# Designing a minibinder against a TrmB-family protein

The target was the transcription regulator TrmB N-terminal domain-containing protein.

Target sequence: MSDTPEMSDLLDAEDPRFQQVLSCVFGIKTHESRTYLTLLDHPGSTVAELADVLDRDRSNINRSLTTLIEKGLAERERRLLDSGGYIYQYTGTELPEAKSMLHDALDEWVERVHRSIDDYGEEAAS

Starting minibinder: SLREFFRGLSEKELIRLFKDVFEEFMVERRALRARREEEEEEEDEEEEDEKLFLLFAKFKIFHDAFQEVLAEKRA

Backbone model:
């Protein structure tokens, strides 16, 4: 090995698509990122409607929506039906806010790496 | 794979590589943020954001692999 490889050379086989970028940064699964993007195209969707669009079962979609809400990427609203029951409708966090969250996540993570980099023990390993 | 490459390095070599790569990441991150701040159009700002977020994802993948292999070497 003549030289230390650059980061871009080491990551050439790791060329993620935008959905994978969202998954990586927010710590969610790829199908959860797809659910979020679908929800942006279909605001106010129910679990049943999203399950149909994504061709997945309802319990899978419900788990994905729960994760998205925990991460701040989705919200739900309970809507009272004329019949006296209710239904949950979901909306996705709009892209400008989600991008702001990505910037904040990046800054926080960089600061964590900064604090830990001296602790990786280059000096201790000697 | 990335993990296999890391496993082929000594612990000292792996740590030095990570520090070098992190420094390169910080330089590129700074450059991308400067270009984004110079953009006057929303479309151009979005392009620079995409580059920054892609860089972030690649570095996070690199960092996760580094941490996993470092822990293996110290076990």

All structures and effects on binding described here were computed with a model, and none was measured.

## Binder helix 3 and its hydrophobic neighbours

Trial 1 swapped L to Y at position 17, L to E at 52, F to W at 56 and F to W at 62. L52 had touched the target's L106, and F56 its V25, A105, L106 and W109. The variant ranked lower than the start and had no reliable pose. A charge beside a leucine may have been costly, but the swaps could not be separated.

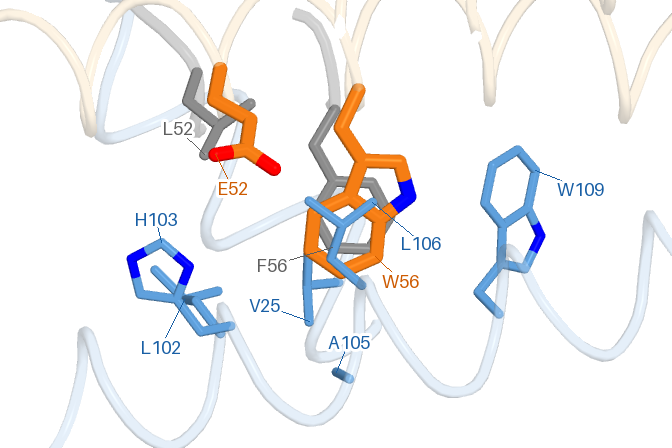
F to W at 56 and L to E at 52 near target V25, L106 and W109, with old side chains gray, new ones orange and target residues blue. In every panel, a dashed line is a polar contact in that particular model; the text goes by what most predictions agree on, which may be fewer bonds.

Trial 2 changed E to S at position 50, F to W at 53, L to S at 54 and A to L at 57. F53 had lain against the target's V21, K99, L102 and H103, and A57 against its V21 and C24. Predicted binding improved, making this the best design so far. W53 exchanged target K99 for L106, while L57 met target Q20 and V21. The larger side chains plausibly filled this mostly nonpolar surface better, though neither was tested alone.

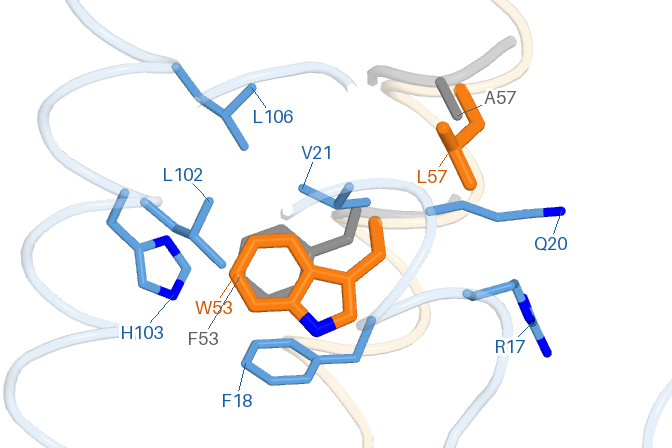
F to W at 53 and A to L at 57 near target Q20, V21 and L106, with the old binder laid onto the new pose.

Trial 3 introduced F to W at position 25, R to E at 29, E to D at 46 and L to H at 57. F25 and R29 had touched the target's V110, R29 and E46 had formed salt bridges with its D107 and K99 respectively, and L57 had met its Q20 and V21. The modelled interface deteriorated sharply, leaving no dependable pose. Repulsion between E29 and target D107 was one possible cause.

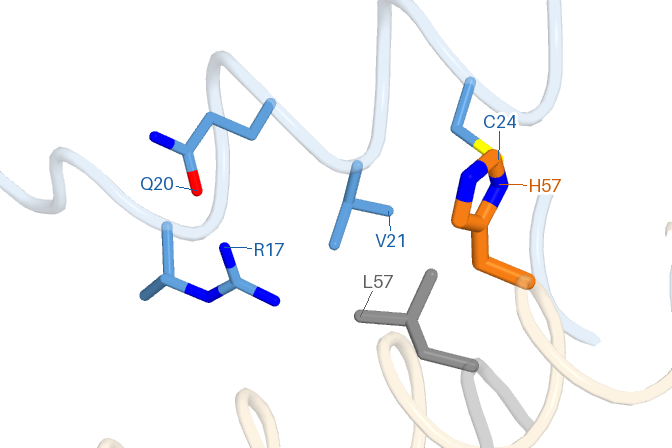
L to H at 57 beside target R17, Q20, V21 and C24.

Trial 4 swapped F to L at position 22, D to Q at 49, W to H at 53 and F to I at 59. F22 had covered the target's V110, V113, H114 and I117. D49 and W53 had shared its H103, and F59 had touched its W109. This variant ranked far lower and could not be placed reliably. Shrinking three aromatic side chains at once probably sacrificed much buried surface.

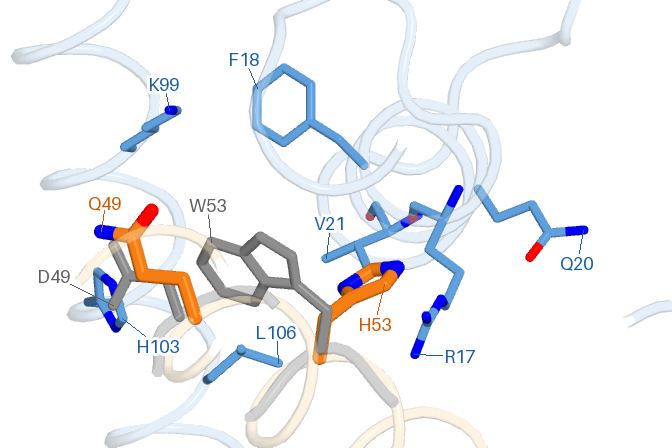
W to H at 53 and D to Q at 49 near target V21, K99 and H103, laid onto the earlier pose.

## Binder helix 2 and the region around target D107

Trial 5 changed M to L at position 26, R to Y at 29, D to E at 44 and L to I at 52. M26 and R29 had touched the target's V110, R29 had paired with its D107, and L52 had grazed its H103. The modelled interface improved, and this became the best design so far. Y29 kept V110 and hydrogen-bonded to both the side chain and backbone of target D107. I52 settled against target H103, and binder D49 gained a salt bridge with target K99. Tyrosine's ring and hydroxyl likely suited a spot where nonpolar and acidic residues met, although the gain belonged to the whole set.

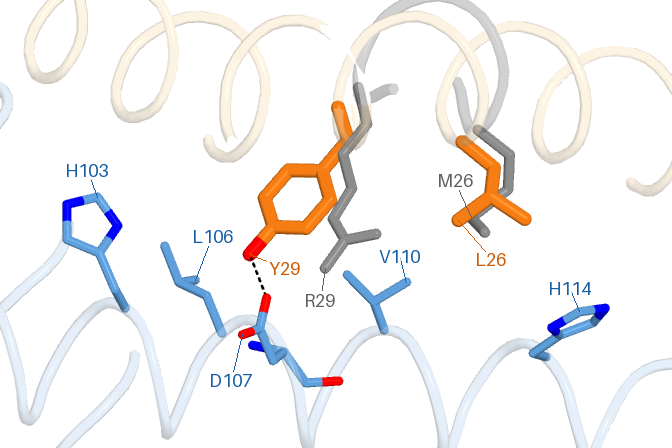
R to Y at 29 and M to L at 26 near target D107, V110 and H114.

In trial 6 the swaps were F to I at position 22, F to Y at 25, R to Q at 33 and S to Y at 54. Both phenylalanines had touched the target's V110, R33 had formed a salt bridge with its D107, and S54 had hydrogen-bonded to its R17. Predicted binding was greatly reduced, with no trustworthy pose. Losing both a ring and a charge pair could explain the drop.

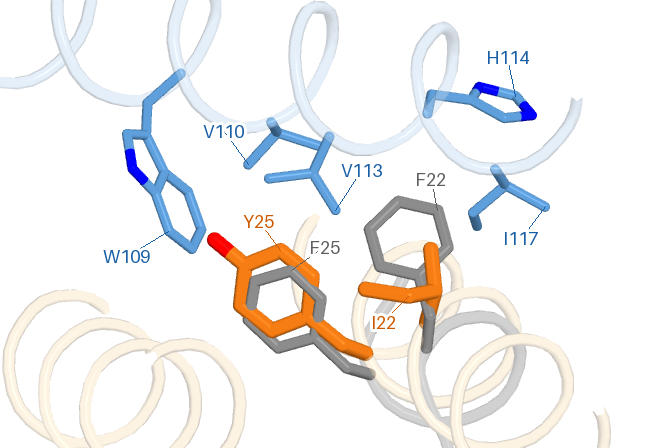
F to I at 22 and F to Y at 25 near target V110, V113 and I117, laid onto the earlier pose.

## The middle of binder helix 3

Trial 7 swapped L to D at position 26, S to T at 54, F to L at 56 and Q to G at 67. F56 had spanned the target's V21, C24, V25, L106 and W109, and S54 had bonded to its R17. L26 and Q67 had made only glancing contacts. The design ranked far lower. T54 kept the bond and D26 gained one to target H114, but L56 no longer reached target C24 or V25. Leucine was probably too small here, and glycine may have weakened the helix.

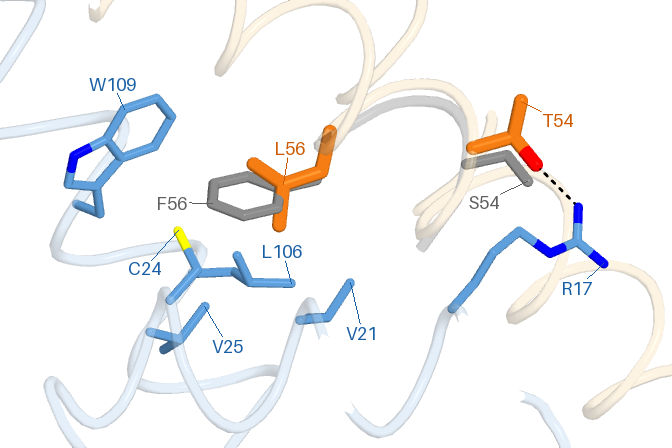
F to L at 56 and S to T at 54 near target R17, C24, V25 and W109.

Trial 8 introduced R to V at position 36, L to K at 57, F to T at 59 and F to M at 66. R36 had brushed the target's K99 and H103, L57 had rested on its R17, Q20 and V21, F59 on its W109, and F66 on its Y120. A large reduction in predicted binding followed, and the pose was uncertain. Lysine near target R17 may have been repelled, while two aromatic partners were removed.

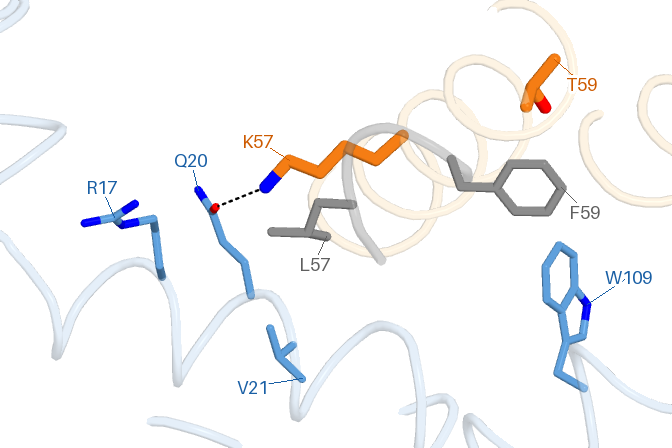
L to K at 57 and F to T at 59 near target R17, V21 and W109.

Trial 9 changed E to D at position 48, W to L at 53, S to L at 54 and F to L at 56. W53 had contacted the target's R17, F18, V21, L102, H103 and L106, with F56 sharing V21 and L106, and S54 bonding to R17. The modelled interface deteriorated badly, and no clear pose emerged. Leucines preserved hydrophobicity, which suggested that size and shape mattered too.

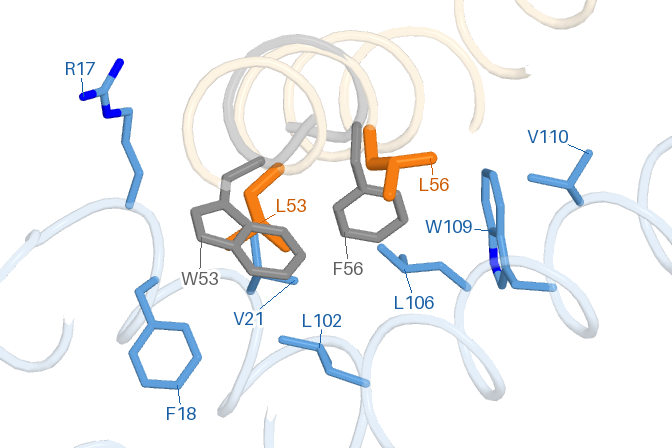
W to L at 53 and F to L at 56 near target F18, V21 and L106, laid onto the earlier pose.

Trial 10 combined F to Y at position 18, W to D at 53, F to L at 56 and R to V at 74. Binder F18 had touched the target's V113, I117 and Y120, R74 its Y120 and E123, and W53 and F56 the patch around its V21 and L106. The variant ranked far lower and lacked a reliable pose. Burying aspartate in that patch would likely mean shedding water with little compensation.

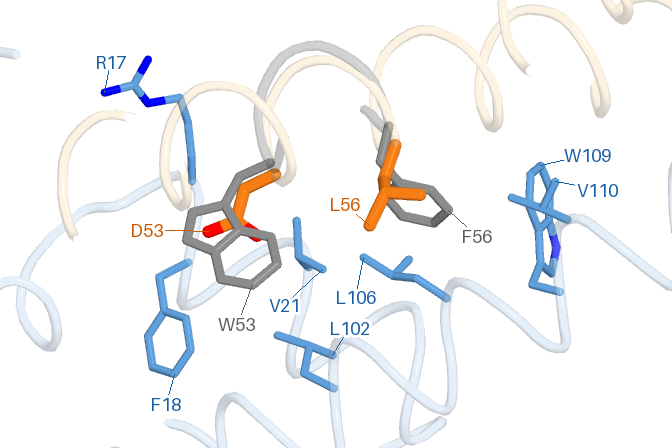
W to D at 53 and F to L at 56 near target V21, L102 and L106, laid onto the earlier pose.

## The periphery and the helix 2 face

Trial 11 swapped G to S at position 8, E to A at 39, E to V at 48 and K to D at 58. None of the old residues had steadily touched the target. Predicted binding improved, and all four swaps entered the best design so far. The new residues made no lasting contact either, although binder R30 gained a salt bridge with target E111. Any effect was presumably indirect, since the swapped residues' contacts did not explain it.

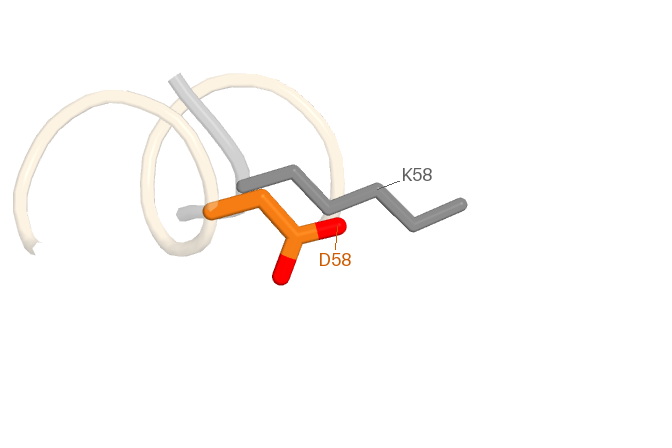
K to D at 58, with no target residue close enough to be drawn.

Trial 12 changed K to I at position 19, F to Y at 22, Y to I at 29 and Q to M at 67. K19 and F22 had shared the target's I117, F22 and Y29 its V110, and Y29 and Q67 had hydrogen-bonded to its D107 and Y120 respectively. It ranked lower. Y22 gained a hydrogen bond to target H114 but left V110, I29 merely grazed target L106, and M67 lost the bond to Y120. The new bond apparently could not offset these losses.

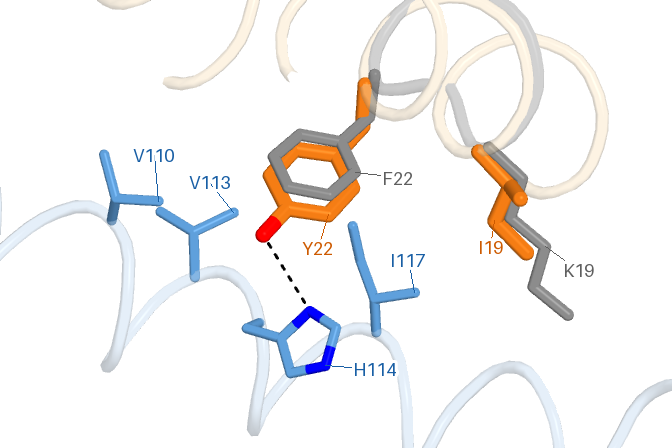
F to Y at 22 and K to I at 19 near target V110, H114 and I117, with the old binder laid onto the new pose.

Trial 13 introduced Y to M at position 29, D to T at 49, I to Q at 52 and S to E at 54. Y29 had bonded to the target's D107, D49 to its K99 and H103, and S54 to its R17, while I52 had leaned on its H103. Predicted binding fell steeply, without a dependable pose. Several polar links were probably disrupted together.

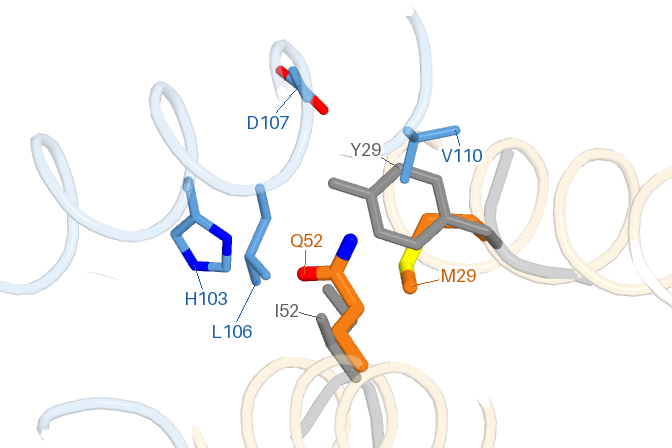
Y to M at 29 and I to Q at 52 near target H103 and D107, laid onto the earlier pose.

Trial 14 swapped I to M at position 15, K to L at 19, F to Y at 25 and L to R at 70. I15 and L70 had rested against the target's Y120, K19 against its I117, and F25 against its V110. The modelled interface deteriorated severely, and the binder could not be placed with confidence. Adding a charge and a hydroxyl at packing positions may have been responsible.

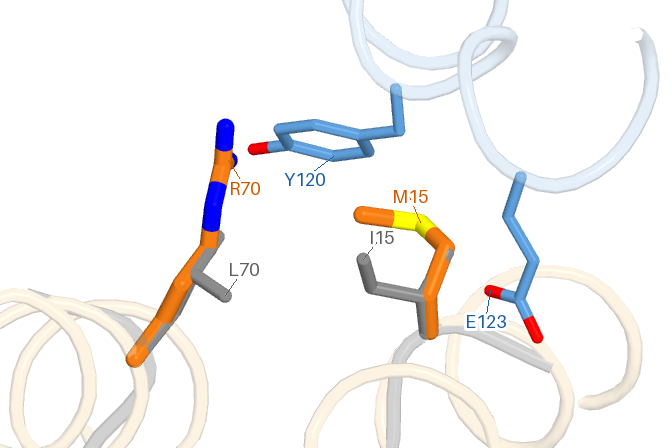
L to R at 70 and I to M at 15 near target Y120 and E123, laid onto the earlier pose.

## The polar rim and neighbouring aromatics

Trial 15 changed K to Y at position 12, D to Y at 49, F to S at 56 and R to F at 74. D49 had engaged the target's K99 and H103, F56 had lain between its V25 and W109, and R74 had brushed its Y120. The result ranked far lower, with its pose unresolved. Serine likely left a cavity, and tyrosine could not reproduce the salt bridge at 49.

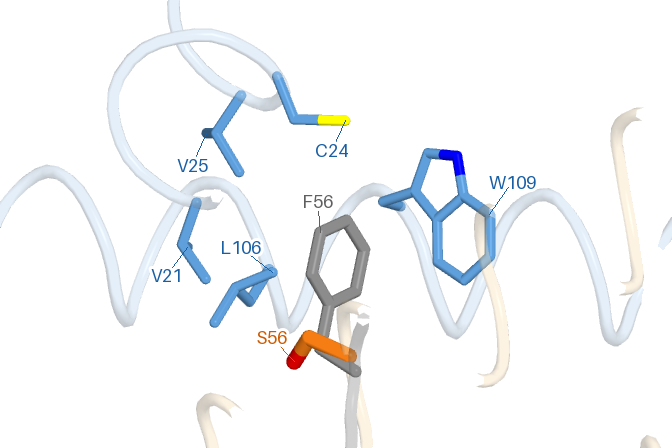
F to S at 56 near target V21, V25, L106 and W109, laid onto the earlier pose.

Trial 16 combined I to H at position 15, E to H at 46, D to N at 49 and F to W at 56. I15 had touched the target's Y120, D49 its K99 and H103, and F56 its hydrophobic patch, while E46 had no steady partner. Predicted binding was essentially unchanged, so the swaps were not kept. H15 and W56 retained their predecessors' contacts. N49 held target H103 but lost K99, and H46 reached target S8, L11, D12 and D15, so gains and losses may have cancelled. Tryptophan apparently fitted at 56, suggesting that it was not the sole cause of the drop in trial 1.

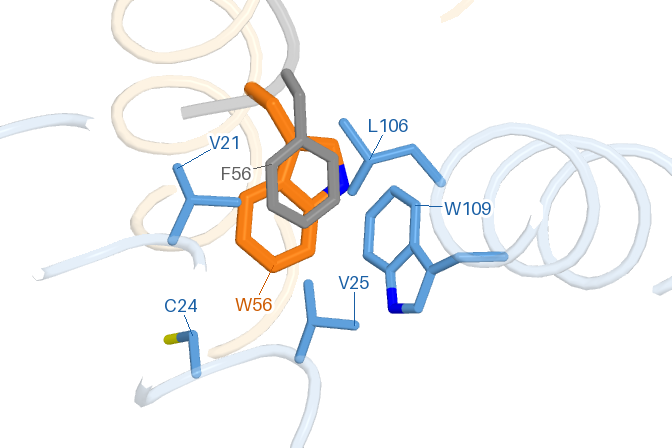
F to W at 56 among target V21, C24, V25, L106 and W109.

Trial 17 swapped E to R at position 46, S to D at 50, L to Y at 57 and Q to L at 67. S50 had grazed the target's D15, L57 had covered its R17, Q20 and V21, and Q67 had bonded to its Y120. Predicted binding was reduced. D50 sat near the like-charged target D15, Y57 lost target V21, and L67 touched Y120 without a hydrogen bond. These costs probably outweighed a new salt bridge between binder D58 and target R17.

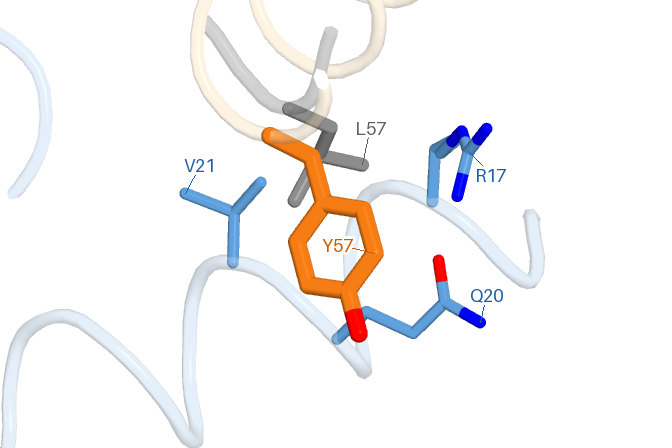
L to Y at 57 beside target R17, Q20 and V21.

Trial 18 introduced E to R at position 13, Y to F at 29, R to E at 33 and F to L at 59. Y29 and R33 had both engaged the target's D107, and F59 its W109. The modelled interface deteriorated greatly and offered no credible pose. Target D107 probably lost a hydroxyl partner and faced a negative charge in place of a positive one.

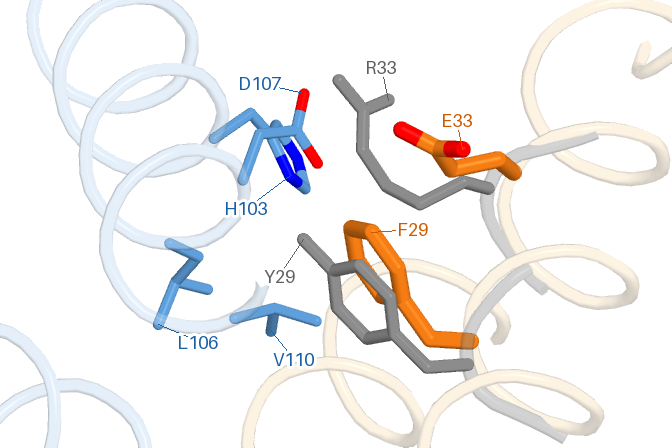
Y to F at 29 and R to E at 33 near target H103 and D107, laid onto the earlier pose.

Trial 19 changed K to L at position 19, W to E at 53, F to M at 59 and R to I at 74. K19 had touched the target's I117, W53 the surface around its V21 and L102, F59 its W109, and R74, lightly, its Y120. The variant ranked far lower, with no reliable pose. Glutamate was likely a poor substitute for a large buried ring.

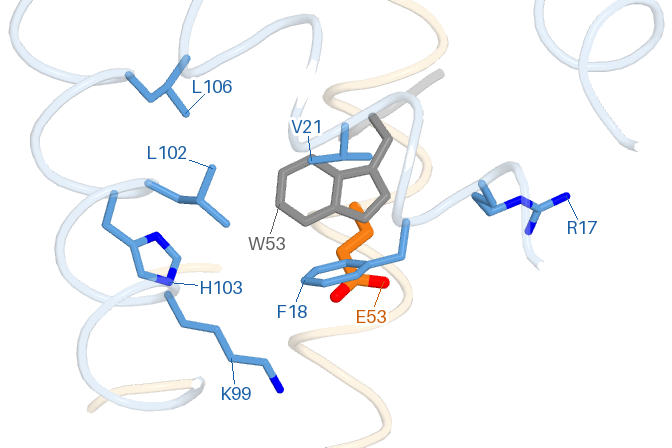
W to E at 53 near target F18, V21, L102 and L106.

## What the target wants from a binder

The overall best design carried the swaps from trials 2, 5 and 11. It ranked far higher than the start, and its interface was predicted with confidence.

Final minibinder: SLREFFRSLSEKELIRLFKDVFEEFLVEYRALRARREEAEEEEEEEEVDSKIWSLFLDFKIFHDAFQEVLAEKRA

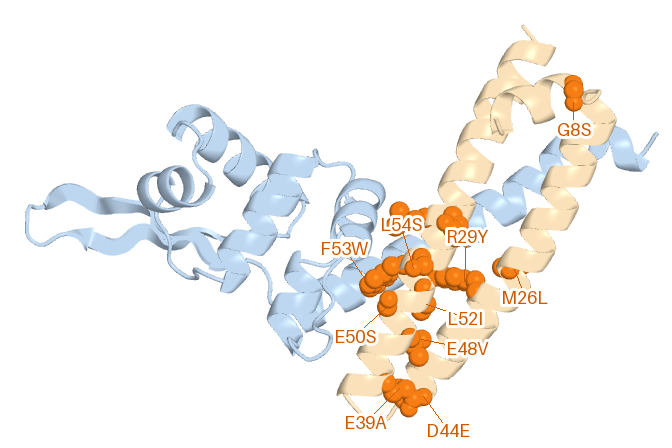
The final complex, with the target pale blue, the binder pale orange and side chains that differ from the start as orange spheres.

Because swaps always came in groups, preferences at single positions remained inferences. The predictions favored large aromatics over the target's V21, V25, L102, L106 and W109: tryptophan at binder position 53, phenylalanine or tryptophan at 56, and phenylalanine at 59, with leucine alongside at 57. They also favored keeping binder F18, F22 and F25 along the target's V110, V113 and I117, and F66 and L70 against its Y120.

Around this core, the predictions favored matched polar partners: binder Y29 and R33 for target D107, D49 for target K99 and H103, S54 for target R17, and Q67 for target Y120. They disfavored smaller or charged residues at 53, loss of the ring at 22, 56 or 59, and acidic residues facing target D107 or D15. An extra hydrogen bond did not rescue variants that gave up hydrophobic packing.